Student: The target is a bacterial M67 family metallopeptidase.

Target sequence: MLIISKKILDDILAHSKETYPEECCGILVGRDEAGKRVVTESYRARNVSEGRKHDRYLIDEKKLIEVMKATRGLSVDVVGFYHSHPDYPSRPSGYDTETAAWPGYSYMIVSVAKEKVVSFQSWVMPDGANAFEEEPIDAAAQHDRNQEINIGRDESRPYGNS

Starting minibinder: QEVPKWKVLLFIQYVNAFLPGVPKKDRKKLREAKKKHGYKDLEKVFAETKKVVKRNKKLSKKAKELLKKIKEVLKQ

This is the structural model for those sequences.
């Protein structure tokens, strides 16, 4: 089960809409607790795929190394990745399966049609398997879903604050 | 004998960076090597990766740089 706050999920969904009709991608950081995977941070990454960015992605190596260094010695680690499917379902493609090399990571896929999120699902490849299995997402476990959001409605500065 | 997650991640990243230039038949061989040796022996997956680069001389200088980076990761 992938546990993700609404704040983090909304940023991922926003990223996927911003890059339409190209695939976006990013990195999920968190920890594994009693068979549950808790996402504590997400990082947008540049899609550096050489061509075919409408149905392929490659995470910028610099961002991946930066995130891995930032998590060294902490209680969190890279636990997964996300990317978007412009005009395609939120299911792994054959290319996704070919390039998702190793069991144990979560792969969140966001389906976007034009400027609208259609669906999102998470996937894990079991050890020794060559196919993804769906991982349930729990977005309702956010702890700050109270009236604090209403506090920030006065002269908020422009976008860019995460 | 488990391979550290950071080593697996960097290995995956570098192999995936040159896959777009690899013919389908050679991508299949890499996929088979990854499935067979997976987490247990990245050096055997690297051996197949080197064979793919050798068979495909049209692959860029970037592929050779990626092989060097993979070798450095595996030395850790």
């Amino acid at each position: 089960m992938l546990i993700i706050s609404k704040k983090i999920l909304d940023d991922i969904l926003a990223h996927s809409k911003e890059t339409y009709p190209e695939e976006c991608c990013g990195i999920l950081v968190g920890r594994d607790e009693a068979g549950k995977r808790v996402v504590t941070e997400s990082y947008r990454a540049r899609n550096v795929s050489e061509g075919r960015k409408h149905d392929r992605y490659l995470i910028d190596e610099k961002k991946l190394i930066e995130v891995m260094k930032a998590t060294r010695g902490l209680s969190v680690d890279v636990v997964g990745f996300y990317h978007s499917h412009p005009d395609y379902p939120s299911r792994p493609s054959g290319y996704d399966t070919e390039t998702a090399a190793w069991p144990g990571y979560s792969y969140m896929i966001v389906s976007v049609a034009k400027e609208k999120v259609v669906s999102f699902q998470s996937w894990v490849m079991p050890d020794g398997a060559n196919a993804f299995e769906e991982e349930p997402i729990d977005a309702a476990a956010q702890h700050d879903r109270n009236q604090e959001i209403n506090i920030g409605r006065d002269e908020s500065r422009p976008y860019g604050n995460s | 004998q488990e391979v550290p997650k950071w080593k697996v991640l960097l290995f995956i990243q570098y192999v995936n960076a040159f896959l777009p230039g690899v013919p389908k038949k050679d991508r299949k061989k890499l996929r088979e090597a990854k499935k067979k040796h997976g987490y247990k022996d990245l050096e055997k997956v690297f051996a197949e990766t080197k064979k793919v680069v050798k068979r495909n001389k049209k692959l860029s200088k970037k592929a050779k740089e990626l092989l060097k980076k993979i070798k450095e990761v595996l030395k850790q």

All structures and binding outcomes here are computer predictions, not measurements.

The first design mutates the binder with Lys34→Val and Lys35→Val in helix 2, and Tyr39→Asn in a loop. On the target, the old residues respectively hydrogen-bond to Glu98's backbone, graze Asn130, and lie against Trp102 and Pro103. What happens?

Tutor: It outperforms the start in silico and becomes the template for further mutations. Val34 meets target Trp102, Val35 covers target residues Gly128 to Asn130, and Asn39 keeps a hydrogen bond to Pro103's backbone. Added nonpolar contact may help, though no single mutation can be credited.

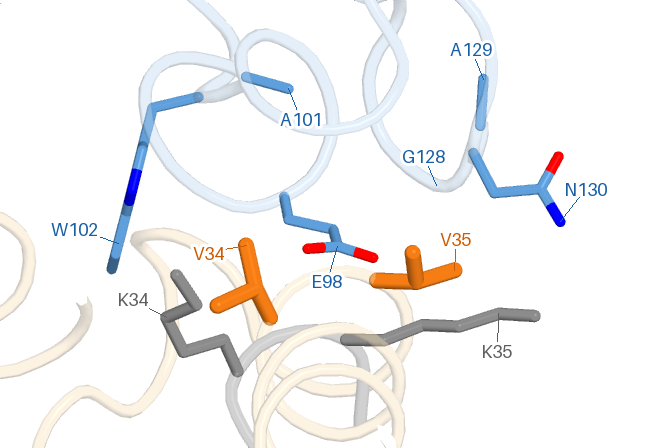
Lys34→Val and Lys35→Val near target Trp102 and Gly128, with old side chains gray, new ones orange and target residues blue. In every panel, a dashed line is a polar contact in that particular model; a bond that most other predictions lack is treated as absent in the text.

Student: What about Pro20→Gln in helix 1? The proline skims target Arg56 and Tyr95.

Tutor: The predicted effect is neutral, so the template stays. Gln20 hydrogen-bonds to target Tyr57's backbone and touches Leu58 and Tyr95, without evident benefit.

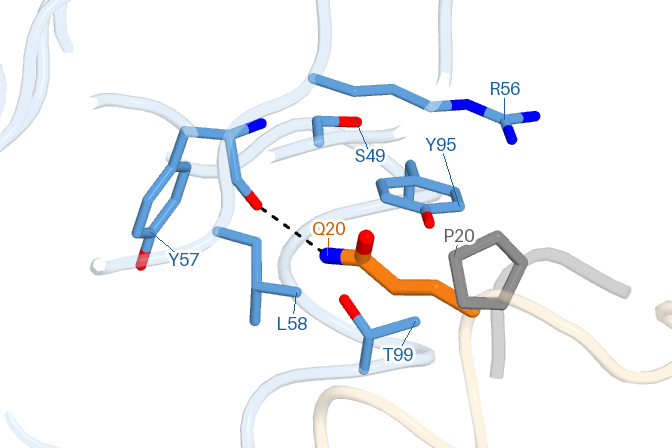
Pro20→Gln near target Tyr57, Leu58 and Tyr95.

Student: And Arg27→Asn, Val34→Ile and Gly38→Ile? Arg27 forms a salt bridge with target Glu98, while Val34 contacts target Trp102 and Gly38 grazes it.

Tutor: This heavily underperforms in silico, with no reliable placement of the binder. Losing the charge pair or crowding Trp102 could be responsible.

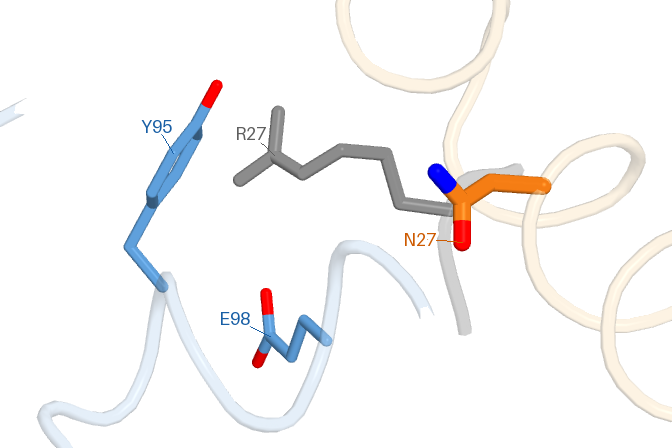
Arg27→Asn near target Tyr95 and Glu98.

Student: Asn16, in helix 1, hydrogen-bonds to target Thr99's backbone. What does Asn16→Gln do?

Tutor: Its predicted effect is positive, and it joins the template. Gln16 bonds to target Tyr57's backbone instead, resting against Leu58 and Thr99. The extra methylene probably lets the amide reach a better partner.

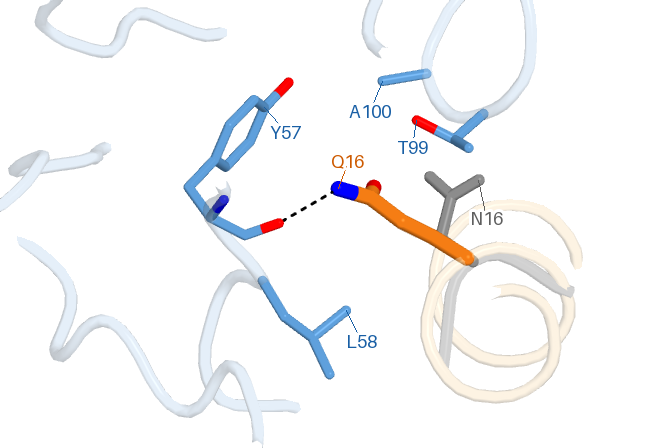
Asn16→Gln near target Tyr57, Leu58 and Thr99.

Student: Next come Lys5→Trp, Leu9→Phe and Val35→Tyr. Lys5 brushes target Asp77 and Tyr105, Leu9 nestles among target Met68, Val78, Phe81 and Tyr105, and Val35 touches target Gly128.

Tutor: The predicted effect is strongly negative, and no dependable pose emerges. The aromatic rings may be too bulky, perhaps especially in Leu9's pocket.

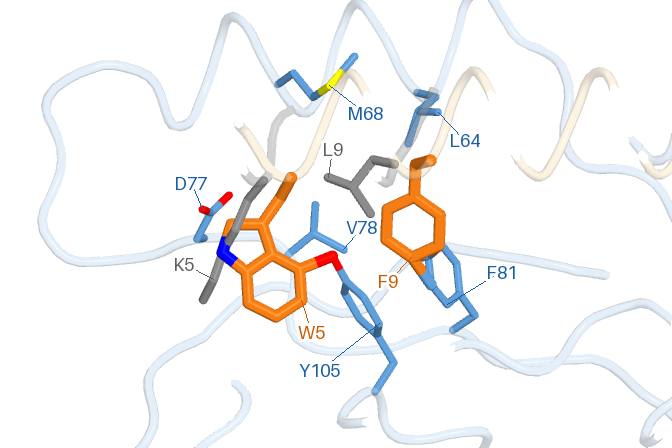
Leu9→Phe and Lys5→Trp near target Met68, Asp77 and Tyr105.

Student: How about Leu19→Gly, Pro20→Leu and Lys24→Arg? Leu19 leans on target Thr99, Pro20 skims target Arg56 and Tyr95, and Lys24 just reaches target Glu98.

Tutor: In silico, it underperforms by a wide margin. Leu20 meets Tyr95, but Gly19 and Arg24 hold no lasting contact. Glycine removes the packing against Thr99 and may loosen the helix.

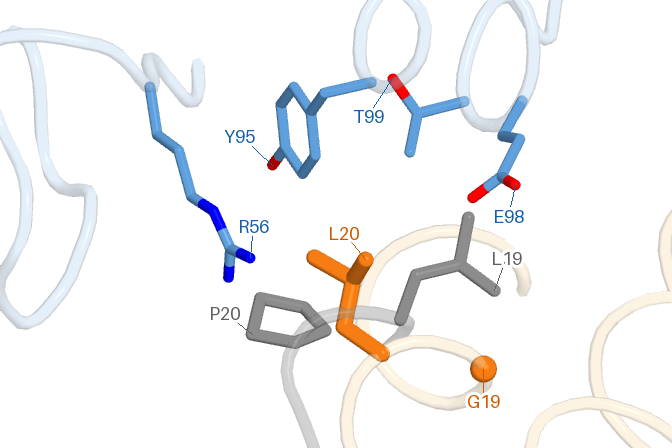
Pro20→Leu and Leu19→Gly near target Tyr95 and Thr99.

Student: In helix 1, Ile12 sits against target Trp102 and Tyr105, and Ala17 against target Leu58. What of Ile12→Ala with Ala17→Gly?

Tutor: Together they have a large negative predicted effect. Ala12 keeps only Trp102, and Gly17 scarcely reaches Leu58. Both probably bury less hydrophobic surface.

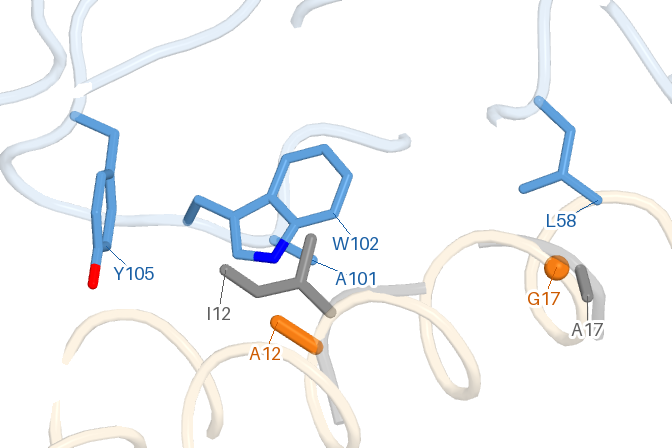
Ile12→Ala and Ala17→Gly near target Leu58, Trp102 and Tyr105.

Student: Suppose Ile12→Ala comes instead with Pro20→Ala, near target Arg56 and Tyr95, and Val35→Lys, at target Gly128?

Tutor: That underperforms the template in silico. Ala12 touches target Ala101 and Trp102, Ala20 makes only faint contacts, and Lys35 reaches target Met125 and Asn130. Losing isoleucine's contact with Tyr105 is one possible cause.

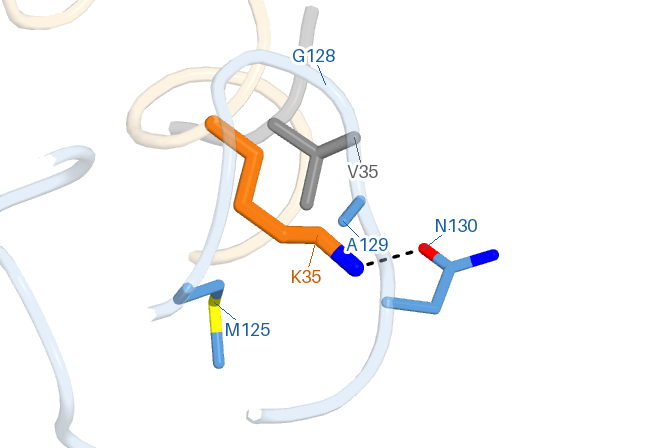
Val35→Lys near target Met125, Gly128 and Asn130.

Student: And Val8→Ile with Val45→Ile? Val8, in helix 1, contacts target Trp102 and Tyr105, while Val45, in helix 3, has no stable target partner.

Tutor: The pair outperforms the template in silico, and both are carried forward. Ile8 touches the same rings, Ile45 still has no target partner, and binder Gln16 gains target Tyr57 and Ala100. Ile8 may fit the aromatic surface more fully, though Ile45 could help indirectly.

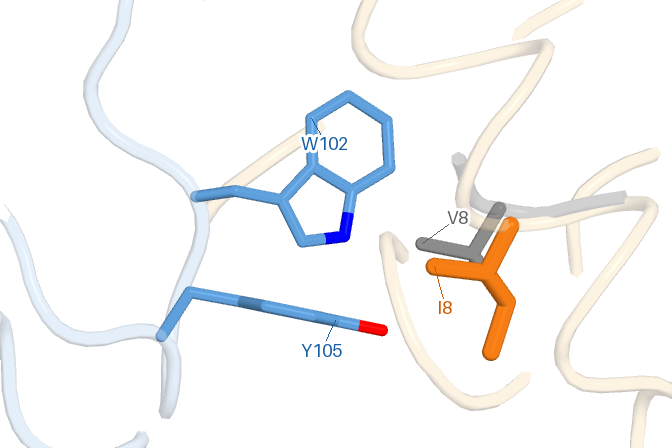
Val8→Ile near target Trp102 and Tyr105.

Student: What does Gln16→Asn do now? The glutamine bonds to target Tyr57's backbone and contacts Leu58, Thr99 and Ala100.

Tutor: The predicted effect is sharply negative. Asn16 loses the bond and only brushes the other residues, again suggesting that reach matters.

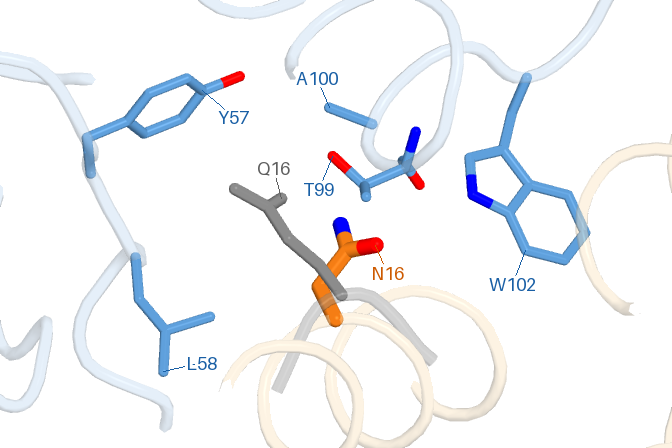
Gln16→Asn near target Tyr57, Leu58 and Thr99.

Student: Consider Ala17→Gly, Gly21→Gln and Asp41→Asn. Only Ala17 has a steady target contact, with Leu58.

Tutor: This design underperforms in silico. Gly17 grazes Leu58, Gln21 grazes target Glu50, and Asn41 finds no partner. Binder Gln16 also loses packing against target Tyr57 and Thr99, so helix 1 may sit less snugly.

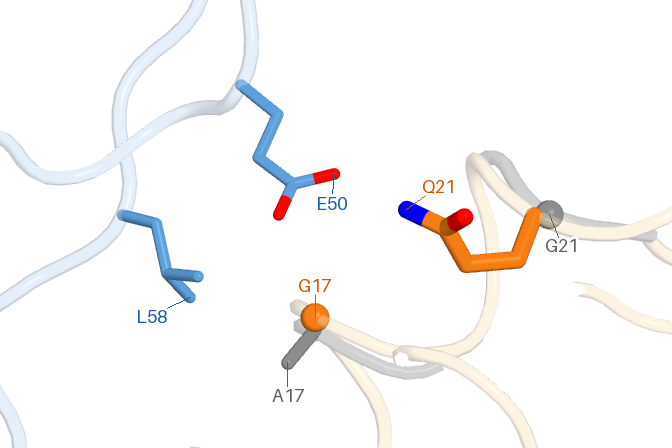
Ala17→Gly and Gly21→Gln near target Leu58 and Glu50.

Student: Arg31, in helix 2, hydrogen-bonds to target Thr97's backbone and lies along Glu98. How does Arg31→Ala fare?

Tutor: It greatly underperforms in silico. Ala31 loses the bond and hardly touches Glu98. A long, positive hydrogen-bond donor seems to suit this acidic patch.

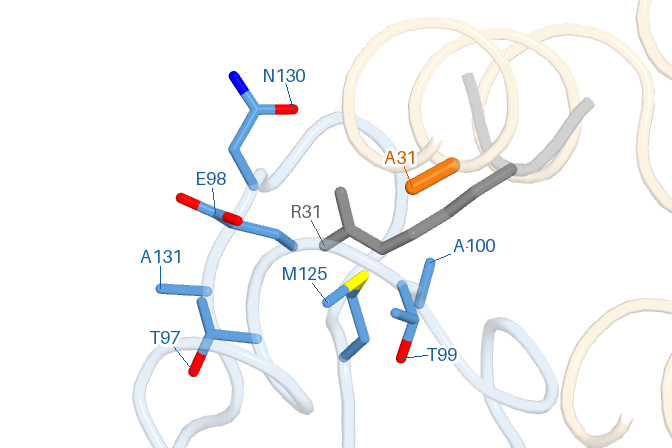
Arg31→Ala near target Thr97 and Glu98.

Student: What if Arg31→Ala is paired with Pro20→Gln, where proline brushes target Arg56 and Tyr95?

Tutor: The predicted effect is negative, though less so than for Arg31→Ala alone. Ala31 touches Glu98 without bonding to Thr97. Gln20 hydrogen-bonds to target Ser49, Tyr95 and Tyr57's backbone, which may partly compensate.

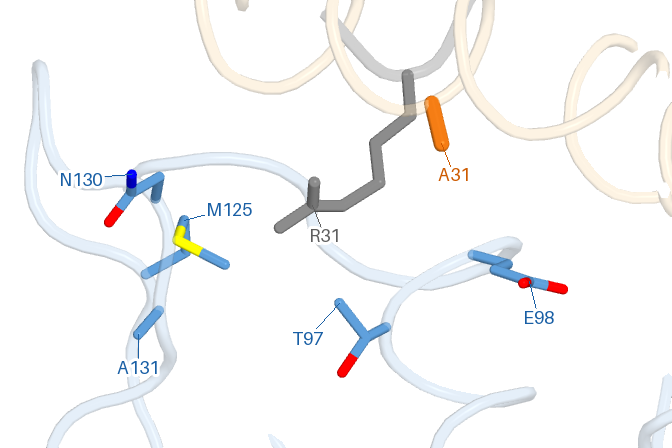
Arg31→Ala near target Thr97, Glu98 and Met125.

Student: And Ala17→Gly by itself, at the contact with target Leu58?

Tutor: Its predicted effect is strongly negative. Gly17 makes only a glancing contact there. Alanine's methyl probably supplies both packing and helix stability, though the contacts don't clearly explain the milder loss alongside Gly21→Gln and Asp41→Asn.

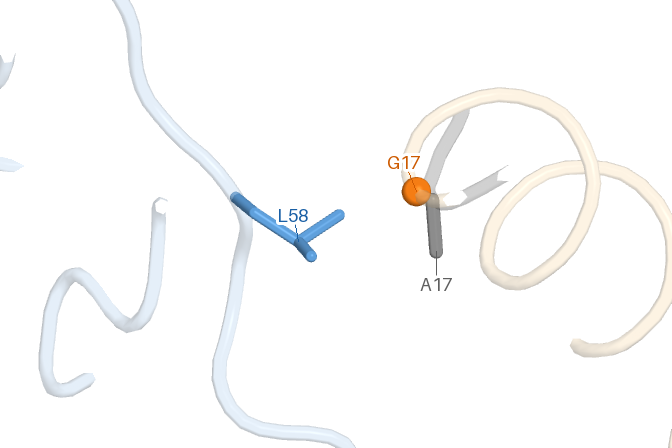
Ala17→Gly beside target Leu58.

Student: Next are Ile12→Ala, Glu48→Met and Thr49→Val. Ile12 now touches target Phe81, Trp102 and Tyr105; the others, in helix 3, have no regular target contact.

Tutor: In silico, the combination underperforms. Ala12 meets target Ala101 and Trp102 but loses the other rings, while Met48 and Val49 stay off the interface. An underfilled aromatic pocket is plausible, but Ile12→Ala is not isolated here.

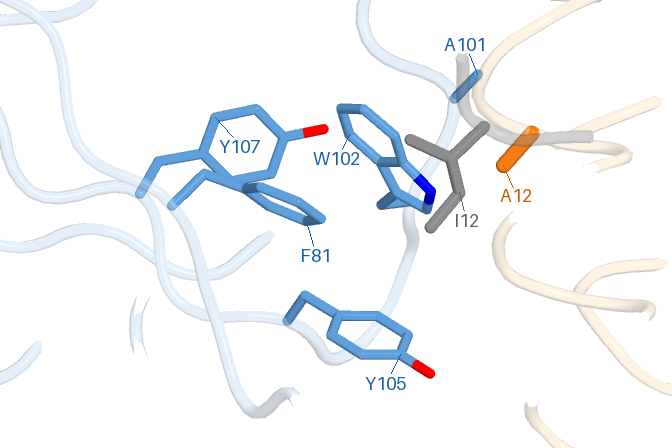
Ile12→Ala near target Phe81, Trp102 and Tyr105.

Student: What about Gln13→Asn with Pro20→Gln? Gln13 bonds to target Ile59's backbone and contacts Leu58, Glu61 and Leu64; Pro20 skims target Arg56 and Tyr95.

Tutor: A large negative effect is predicted. Asn13 keeps the bond and Leu64, but trades Leu58 and Glu61 for target Trp102. Gln20 bonds to target Tyr57's backbone. Since Pro20→Gln alone is neutral on an earlier template, shortening Gln13 is the likelier cause.

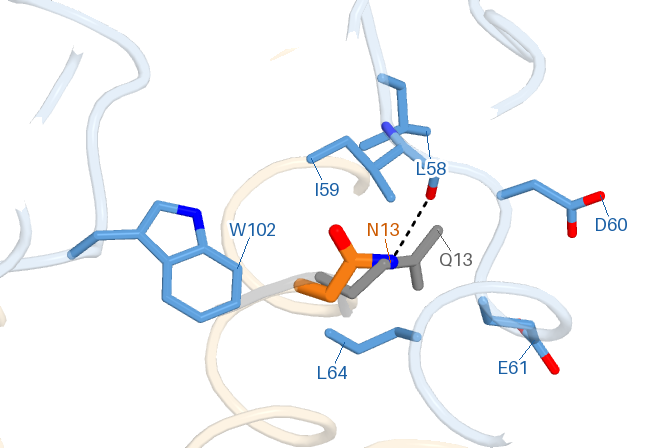
Gln13→Asn near target Leu58, Ile59 and Glu61.

Student: Lys69, in helix 4, forms a salt bridge with target Glu61. What follows from Lys69→Ala?

Tutor: It underperforms severely in silico. Ala69 has no persistent target contact, and the binder shifts position, suggesting that the charge pair anchors its orientation.

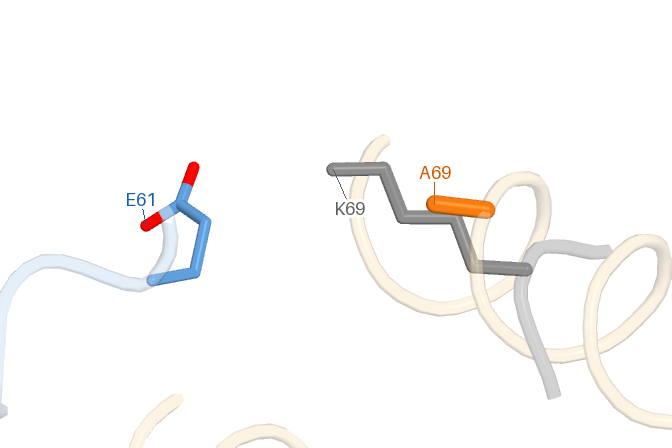
Lys69→Ala near target Glu61.

Student: And Ala17→Gly with Arg31→Ala, changing the contacts with target Leu58, Thr97 and Glu98?

Tutor: The predicted effect is strongly negative, as for each alone. Gly17 merely brushes Leu58, and Ala31 touches Glu98 without the Thr97 bond. New contacts elsewhere, such as binder Leu42 with target Trp102, apparently cannot compensate.

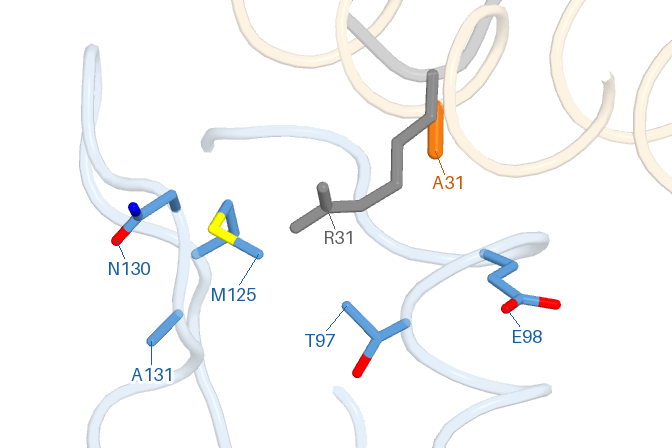
Arg31→Ala near target Thr97, Glu98 and Asn130.

Student: Lys5, in helix 1, now rests against target Asp77. What does Lys5→Val do?

Tutor: It underperforms substantially in silico. Val5 leaves Asp77 and only grazes target Met68 and Tyr105. Lysine's length and charge probably suit the aspartate, and valine is also less favorable in a helix.

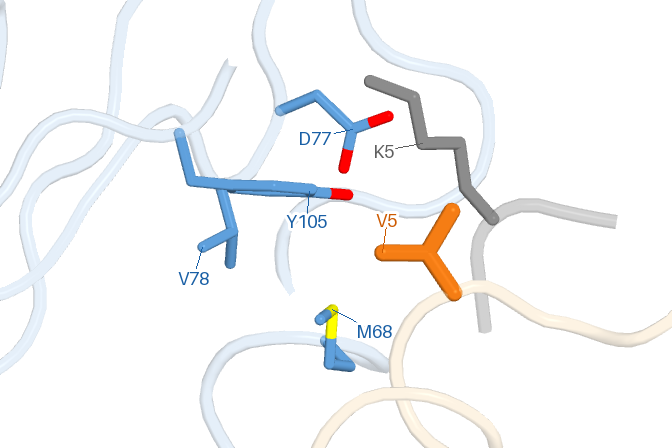
Lys5→Val near target Met68, Asp77 and Tyr105.

Student: Which design is best overall?

Tutor: The one carrying Val8→Ile, Asn16→Gln, Lys34→Val, Lys35→Val, Tyr39→Asn and Val45→Ile. It far outperforms the start in silico, with a confidently predicted interface.

Final sequence: QEVPKWKILLFIQYVQAFLPGVPKKDRKKLREAVVKHGNKDLEKIFAETKKVVKRNKKLSKKAKELLKKIKEVLKQ

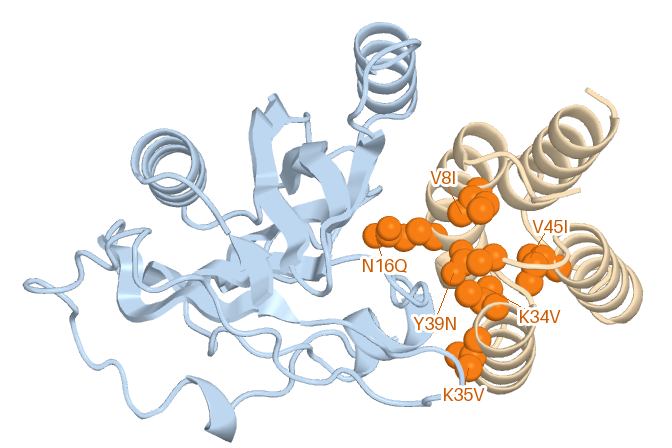
The final complex, with the target pale blue, the binder pale orange and mutated side chains as orange spheres.

Student: So what does this target want from a binder?

Tutor: The predictions favor an aliphatic face on helix 1: Ile8, Leu9 and Ile12 against the target's Met68, Phe81, Trp102 and Tyr105 patch, with Ala17 on target Leu58 and Leu19 on target Thr99. They prefer glutamine at binder position 16, and probably 13, long enough to combine packing with bonds to the target backbone.

Around that face, they favor positive binder residues beside target acids: Lys5 at Asp77, Arg31 and possibly Arg27 at Glu98, and Lys69 at Glu61. Binder Val34, Val35 and Asn39 are supported as a group. The predictions argue against glycine at position 17, shortening those glutamines, removing those charges and, less certainly, shrinking Ile12 or adding several bulky side chains to the interface at once.